# Designing an antibody Fv against a bacterial lipocalin-like protein

The target is a lipocalin-like domain-containing protein from bacteria: MERNPFLGIWRITEMEQWDPDFINVEEQGYFKFGKGDQGIFQFGYVHGDMDYEIETVEGKPRLEFSFIGNDETDEINGRGWARIEDDGKMFGKLAFHWGERSWFRAKKKVKRIRRKK

The starting heavy chain (HC) and light chain (LC), each numbered sequentially: VH: DVQLQESGPSLVKPSQTLSLTCSVTGDSVTSRSWSWIRKFPGNRLEYMGYVLKSGKTHYNPSLKSRISITRDTSKNQYYLDLNSVTTEDTATYYCANKNLNYWGQGTLVTVSA VL: DIVLTQSPATLSVTPGNSVSLSCRASQSVRNWLHWYQQKSHESPRLLIKFASTLASGIPSRFSGSGSGTDFTLSINSVETEDFGMYFCQQDLEFPGTFGGGTKLEIK

This is the structural model for those sequences.
């Protein structure tokens, strides 16, 4: 059984191109990596659906993804990558097709002890 | 439609600060992210650093604290300051946008005693 | 830093013939690789972004291929205006490093 260290929800803490007020304008920005090599992300008004794979680069996992989605009513697509740093935080970069390129940092959401309804 | 033009001295003495200006036309200096690139004798290119639309900067670690990139919105210009130059800083300097779609003409700067 | 190695250093070609230029990365950059052309006395010009996407205004005789560590720029039926330097650049992580270039010259 291979472990996927990216599984789960990662709160976006910082992006190169956008400030926190914009990142979290609709809701707290995040990346979510699910089983089946699929995920979603959301920041600002951007909603993306990811197709991803994990490769080994110099002995460490690096997640590679492509995405399609919307920025408000505009259709968008692009690509990105992510790695998990020694401190357990995620660092990566995304690029919109013919658009902006930005690094991002994210922090894994802590599982709440009281998550019953 | 975006045009970039470098200006500044063509000769700088060792230990001085190399200061260059990039004049931007066809767009506001605050509407894009801008960069400085240099090409050494022998055709080696180096990405020096960039300034974002927000004003935040990112610098090549090889230049550490020697580099500063700033903007002046009233003049629609951005600037390179490279401190404590040596003859190894002799190069053609280009201004460009961050993604390198638009380039200036380049200006040769020679560092010589 | 990610090192990019371009080969050959110089490539001589008769106009009308086709050529391929190589760029190899020291580690995988997946498709975060761009190609630039620089003619004598001109600034660099973006040709190909993300390994294979033709930049705006670039003739269709240019194409790019590859992923990971091995990349190729192809020029089908070289024209006299194509002679000059060609550089690859990785954009996976800053600083975006460049290859050493290939000079394309008339045979």
């Amino acid at each position: 059984m291979e472990r996927n260290p990216f599984l789960g929800i990662w709160r976006i803490t910082e992006m190169e191109q956008w400030d926190p007020d914009f990142i979290n304008v609709e809701e707290q920005g995040y990346f979510k990596f699910g089983k089946g090599d699929q995920g979603i992300f959301q920041f600002g008004y951007v909603h993306g659906d990811m197709d991803y794979e994990i490769e080994t680069v110099e002995g460490k996992p690096r997640l590679e993804f492509s995405f399609i989605g919307n920025d408000e009513t505009d259709e968008i697509n692009g690509r990105g990558w992510a790695r998990i740093e020694d401190d357990g935080k995620m660092f990566g970069k995304l690029a919109f097709h013919w658009g902006e390129r930005s690094w991002f940092r994210a922090k894994k959401k802590v599982k709440r002890i009281r998550r019953k309804k | 439609d975006v045009q970039l033009q470098e200006s500044g001295p063509s000769l700088v003495k060792p230990s001085q600060t190399l200061s260059l200006t990039c004049s931007v036309t066809g767009d506001s200096v605050t509407s894009r992210s801008w960069s400085w690139i240099r090409k050494f004798p022998g055709n080696r290119l180096e990405y020096m650093g960039y300034v974002l639309k927000s004003g935040k900067t990112h610098y090549n670690p090889s230049l550490k604290s020697r580099i500063s990139i700033t903007r002046d919105t009233s003049k629609n210009q951005y600037y390179l300051d490279l401190n404590s130059v040596t003859t190894e800083d002799t190069a053609t300097y280009y201004c460009a946008n961050k993604n390198l779609n638009y380039w200036g003409q380049g200006t040769l700067v020679t560092v010589s005693a | 830093d990610i090192v990019l190695t371009q080969s050959p250093a110089t490539l001589s070609v008769t106009p009308g013939n086709s050529v391929s230029l190589s760029c190899r990365a020291s580690q995988s950059v997946r498709n975060w690789l761009h190609w630039y052309q620089q003619k004598s006395h001109e600034s660099p010009r973006l040709l190909i972004k993300f390994a294979s996407t033709l930049a705006s205004g670039i003739p269709s005789r240019f194409s790019g291929s590859g992923s990971g560590t091995d990349f190729t720029l192809s020029i089908n039926s070289v024209e006299t205006e194509d002679f000059g330097m060609y550089f690859c650049q990785q954009d996976l992580e800053f600083p975006g490093t460049f290859g050493g270039g290939t000079k394309l010259e008339i045979k």

All structures here are computed, and every effect on binding is judged from those models rather than measured.

## Charged and polar side chains in the CDR loops

What happens when the starting design, the first reference, takes S to A at HC position 33, R to D at LC position 30 and D to K at LC position 91? HC S33 grazes target Q17. LC R30 forms a salt bridge with target E53 and rests against E64, while LC D91 pairs with target K93 and R101.

Predicted binding is greatly reduced, and no reliable complex emerges. Both charge reversals put like charges face to face, a likely cause, though the step cannot separate the mutations.

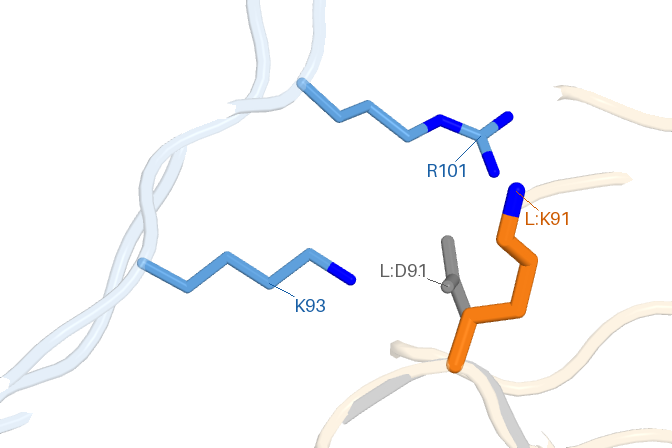
LC D to K at position 91, overlaid on the earlier pose beside target K93 and R101, with the old side chain gray, the new one orange and the target's residues blue. These views use one predicted model apiece and draw its polar contacts as dashes; only those that persist from model to model count as bonds in the text.

How does H to D at HC position 58 fare? This CDR-H2 histidine lies lightly against target E16 and W103.

The variant ranks far lower, with no dependable binding mode. So faint a contact hardly explains this, but the new carboxylate may repel target E16.

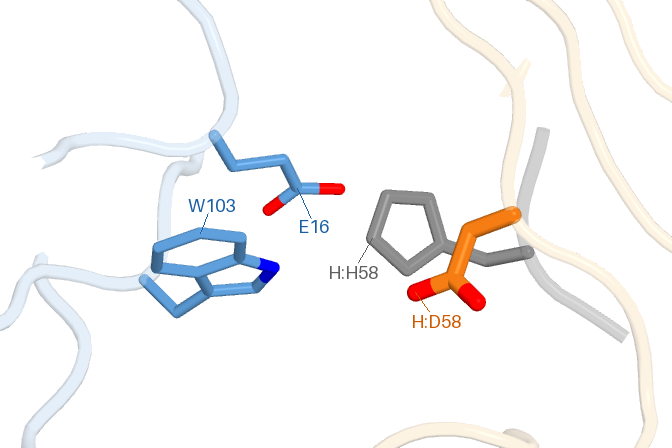
HC H to D at position 58, with target E16 and W103.

What about Y to D at HC position 50? The tyrosine lies against target E16 and hydrogen bonds to it.

Again predicted binding is sharply reduced, and the antibody cannot be placed with confidence. Aspartate probably gives up both the ring's packing and the hydroxyl's hydrogen bond, while bringing negative charge toward a glutamate.

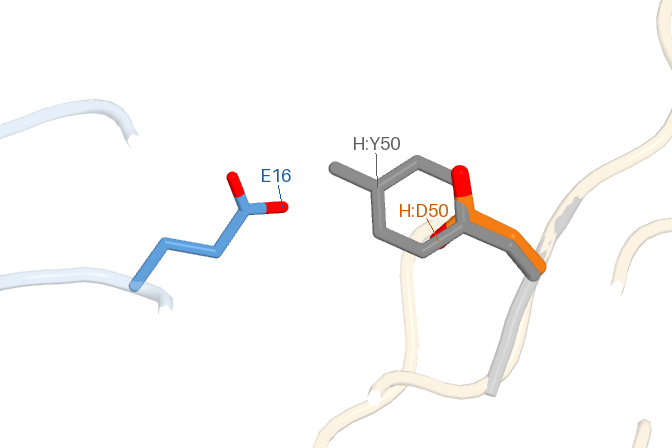
HC Y to D at position 50, overlaid on the earlier pose beside target E16.

## The rim of the interface and LC position 50

What follows from S to H at HC position 33, N to L at LC position 31 and T to S at LC position 53? The original residues only brush target Q17, R79 and W98, respectively.

This design ranks lower, so the reference stays. The antibody docks differently, with HC H33 just reaching target E100 and neither new LC residue keeping a stable contact. The small contacts lost do not explain the shift.

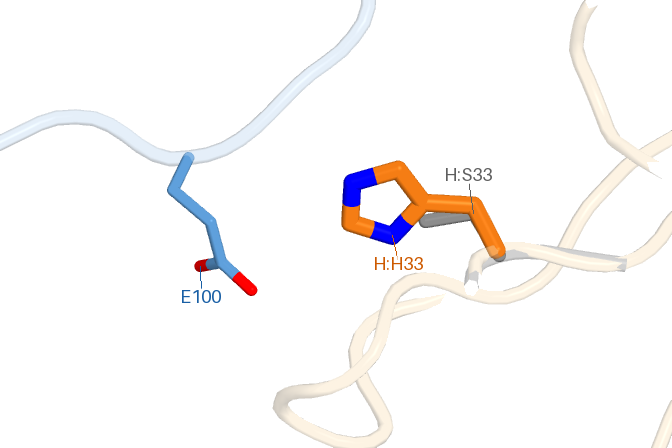
HC S to H at position 33 near target E100, with the old binder overlaid on the new pose.

What does an added hydroxyl do, in F to Y at LC position 50? This CDR-L2 ring nestles against target R79, A95 and R101.

Predicted binding is much reduced, and the model settles on no trustworthy arrangement. The site may accommodate a plain ring more easily than one with a polar tip, although the size of the drop is unexplained.

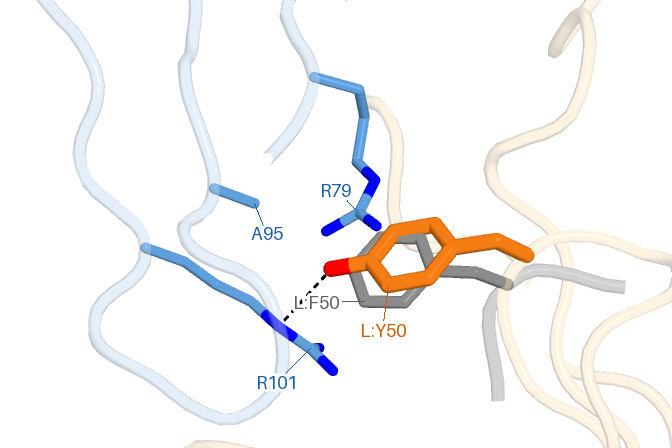
LC F to Y at position 50, with target R79, A95 and R101.

Does N to D at HC position 101 matter? This CDR-H3 asparagine has no lasting contact with the target.

Predicted binding is improved, and the variant becomes the reference. The aspartate makes no stable contact either, so any explanation is indirect. It might steady the loop or complement the target's basic residues from a distance.

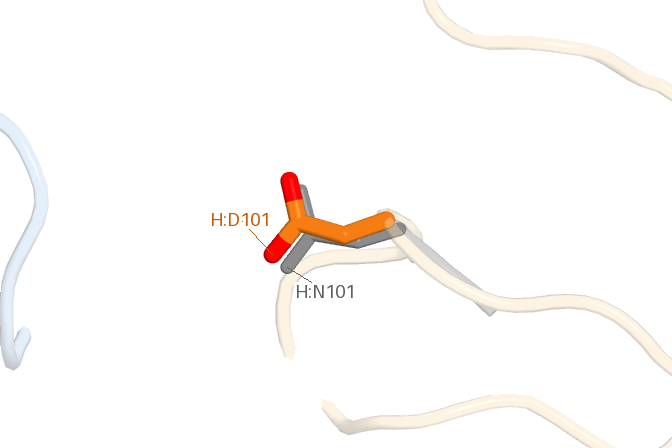
HC N to D at position 101, with no target residue close enough to draw.

## The central contacts of CDR-H3 and the LC

How does the new reference respond to K to Q at HC position 98, N to D at LC position 31 and F to G at LC position 50? HC K98 forms a salt bridge with target E16 and hydrogen bonds to the backbone of R101. LC N31 skims target R79, and LC F50 lies against target R79, A95 and R101.

The result ranks far lower. LC D31 gains a salt bridge to target R79, and HC N99 a hydrogen bond to target R101, but HC Q98 only grazes target E16 and LC G50 loses touch altogether. LC H34 and D91 also lose polar links, and LC K49 comes near the like-charged target R101. Removing a charge pair and a ring together probably outweighs the gains.

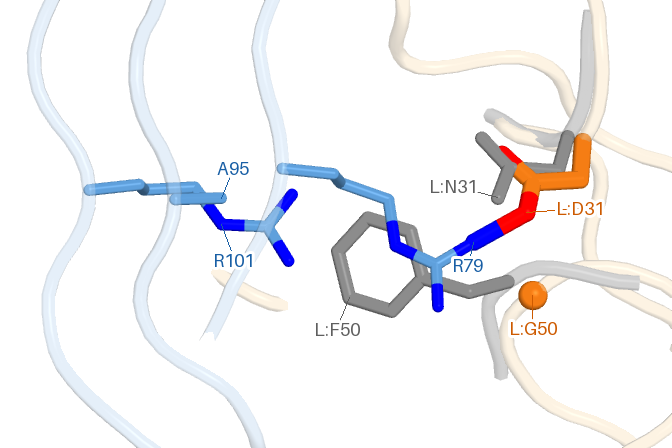
LC F to G at position 50 and N to D at position 31, with target R79, A95 and R101.

What is the effect of W to Q at position 32, T to L at position 53 and E to F at position 93, all in the LC? W32 spreads across target R79, G80, W81, K93, L94 and A95. LC T53 brushes target H97 and W98, and LC E93 leans on target W81 while pairing with R83.

Predicted binding is heavily reduced. In an altered pose, LC Q32 skims target N77 and H97, LC F93 skims target W98, and LC L53 holds no contact. Losing the broad indole surface is a plausible cause, but the lost salt bridge may contribute.

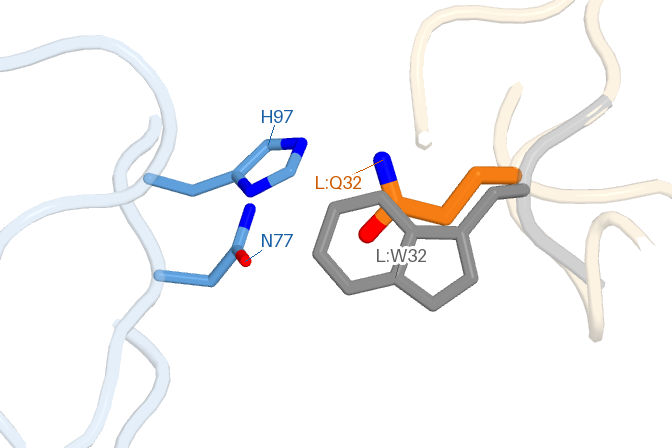
LC W to Q at position 32 near target N77 and H97, with the old binder overlaid on the new pose.

Where do H to N at HC position 58, R to I at LC position 30 and W to P at LC position 32 lead? HC H58 lightly meets target E16 and W103, LC R30 rests on target E64, and LC W32 covers the patch around target G80 and A95.

The design falls far below the reference in rank. The antibody repositions, and none of the new residues keeps hold of the target. Proline cannot cover what tryptophan does and may distort CDR-L1, though the blame cannot be assigned to one mutation.

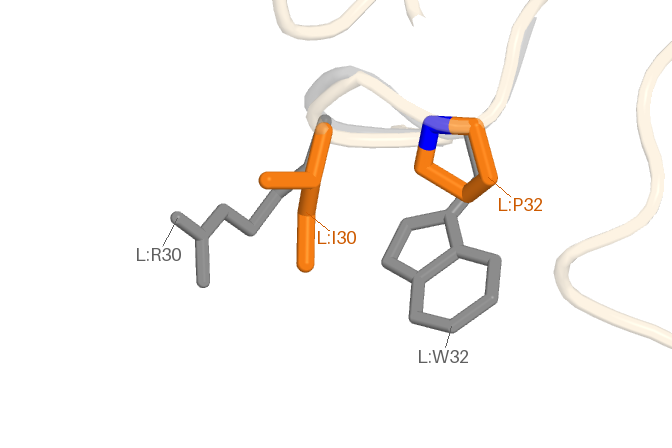
LC W to P at position 32 and R to I at position 30, with the old binder overlaid on the new pose and no target residue close enough to draw.

## Around target E64, W98 and R101

What comes of N to D at HC position 99, R to H at LC position 30 and T to N at LC position 53? HC N99 lies against target R101 and hydrogen bonds to the backbone of G99. LC R30 contacts target E64, and LC T53 grazes target H97 and W98.

The combination ranks higher and is carried forward as the reference. HC D99 trades its hydrogen bond for a salt bridge to target R101. LC H30 still rests on target E64, LC N53 additionally brushes target R79, and LC Q27 settles against target V57. The new charge pair may help, but its share is not isolated.

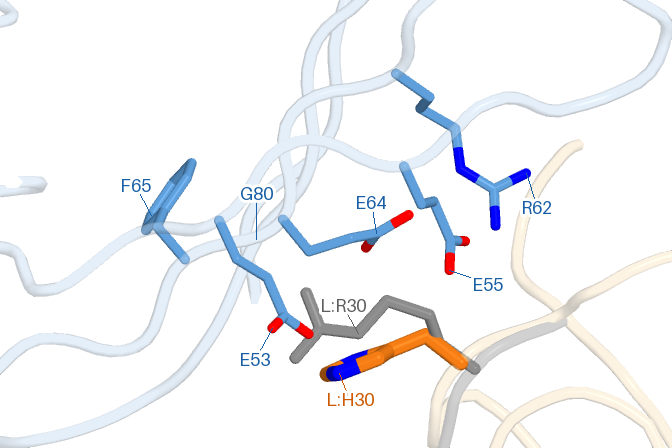
LC R to H at position 30, with target residues including E53, R62 and E64.

How do N to D at position 31, F to Y at position 50 and A to D at position 55 work together in the LC? N31 skims target R79, LC F50 sits against target R79, A95 and R101, and LC A55 makes no regular contact.

Predicted binding is reduced. LC D31 pairs with target R79, while LC D55 stays out of contact. LC Y50 keeps target R79 and hydrogen bonds to R101 but leaves A95, and LC K49 slips off target W98. As with tyrosine alone, poorer nonpolar fit may be the cost.

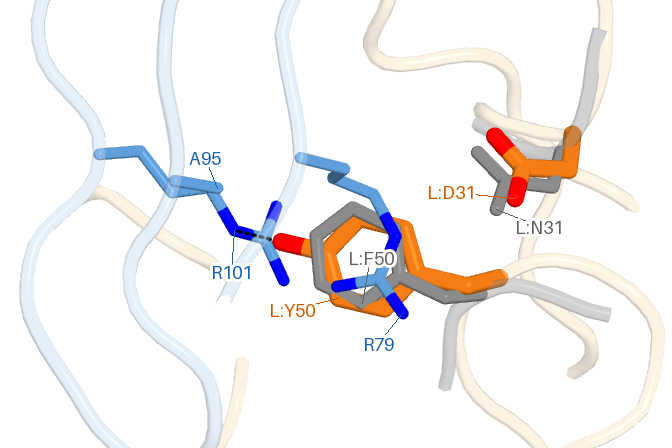
LC F to Y at position 50 and N to D at position 31, with target R79, A95 and R101.

And F to P at LC position 50, by itself? The phenylalanine again starts against target R79, A95 and R101.

This variant ranks much lower. Proline retains only target R79, and HC D99 loses its salt bridge to target R101. LC H30 gains hydrogen bonds to target E53 and E64, apparently too little compensation. The phenyl ring seems to fill this space and support neighboring contacts.

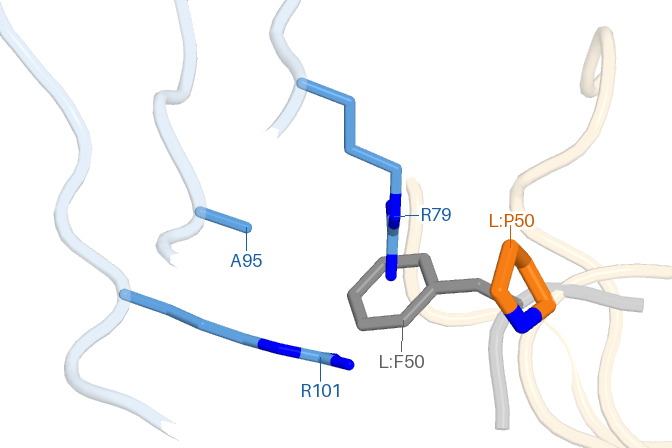
LC F to P at position 50, with target R79, A95 and R101.

What does L to E at LC position 54 do? The leucine is only in glancing contact with target W98.

Predicted binding is essentially unchanged, and the reference stands. Glutamate makes the same marginal contact, suggesting that this side chain contributes little.

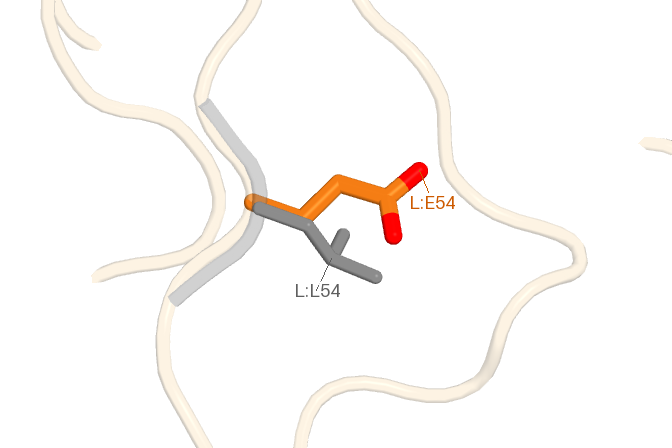
LC L to E at position 54, with no target residue close enough to draw.

What happens with D to N at HC position 99, H to I at LC position 30 and K to E at LC position 49? HC D99 pairs with target R101, LC H30 rests on target E64, and the framework residue LC K49 lies against target W98.

Predicted binding is improved, making this the reference. LC E49 keeps target W98 and forms a salt bridge with R101, while LC I30 fits against target R62, E64 and W81. HC N99 gives up its salt bridge, but it and HC K98 regain hydrogen bonds to the target's backbone. LC Q27 and S28 lose contacts around target E55 to E58.

Better charge matching and broader packing probably help, though neither is tested alone. Isoleucine at LC position 30 also appears in the low-ranking design with LC P32, so it need not have caused that drop.

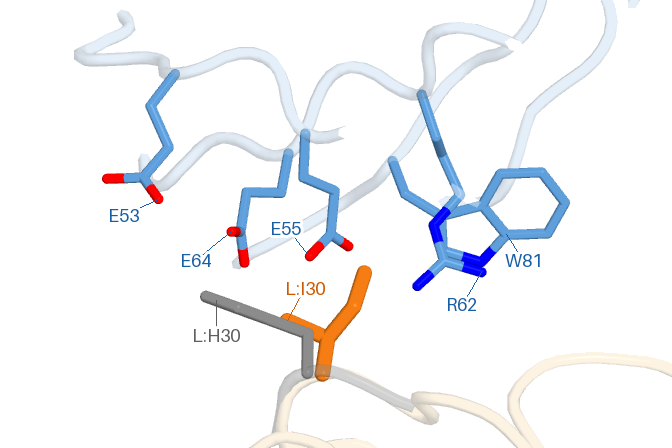
LC H to I at position 30, with target residues including R62, E64 and W81.

## The CDR-H1 edge

Does S to T at HC position 33 make a difference? The serine just reaches target Q17.

The variant ranks about level with the reference and is not kept. Threonine has the same faint contact, so its extra methyl group appears to be tolerated without adding anything.

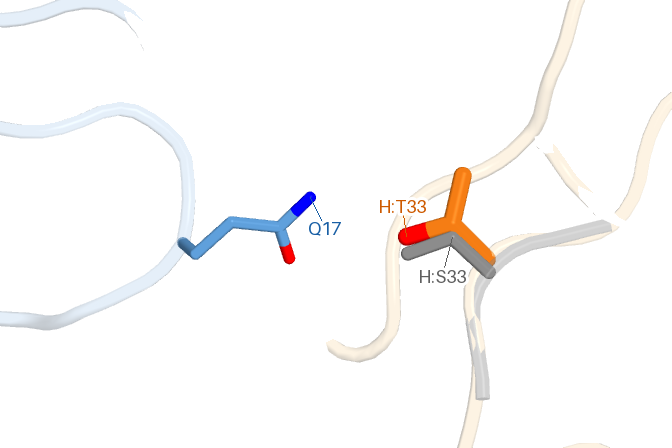
HC S to T at position 33, with target Q17.

## What this target wants

The best design carries N to D at HC position 101 and, in the LC, R to I at position 30, K to E at position 49 and T to N at position 53. It ranks far higher than the start, with a confidently predicted interface.

Its sequences are: VH: DVQLQESGPSLVKPSQTLSLTCSVTGDSVTSRSWSWIRKFPGNRLEYMGYVLKSGKTHYNPSLKSRISITRDTSKNQYYLDLNSVTTEDTATYYCANKNLDYWGQGTLVTVSA VL: DIVLTQSPATLSVTPGNSVSLSCRASQSVINWLHWYQQKSHESPRLLIEFASNLASGIPSRFSGSGSGTDFTLSINSVETEDFGMYFCQQDLEFPGTFGGGTKLEIK

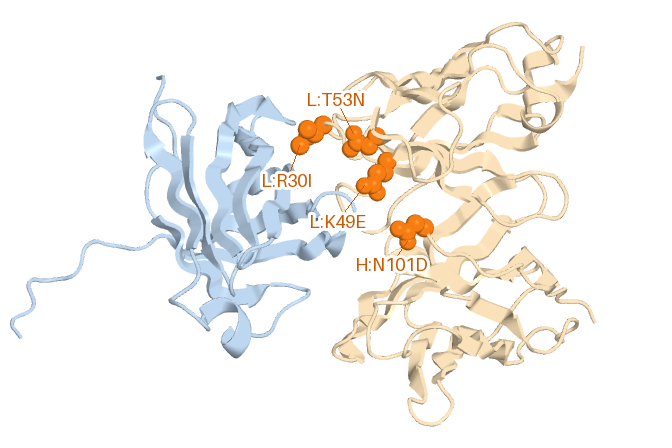
The whole final complex, with the target pale blue, the binder pale orange and the side chains that differ from the start as orange spheres.

The predictions favor an aromatic core, with LC W32 across the patch around target G80 and A95, and LC F50 against target R79, A95 and R101. They also favor complementary charges around it: LC E49 and D91 for target R101, LC D91 for target K93, LC E93 for target R83, and HC K98 for target E16, which also takes a hydrogen bond from HC Y50. Aspartate is favored at HC position 101 despite making no direct contact. Isoleucine fits at LC position 30, though that evidence comes from a combined step.

The models argue against acids at HC positions 50 and 58 near target E16, against replacing either core LC ring, and probably against a positive charge at LC position 91. A new salt bridge from LC position 31 does not rescue designs that lose LC F50, so the predictions favor adding contacts only while the core stays intact.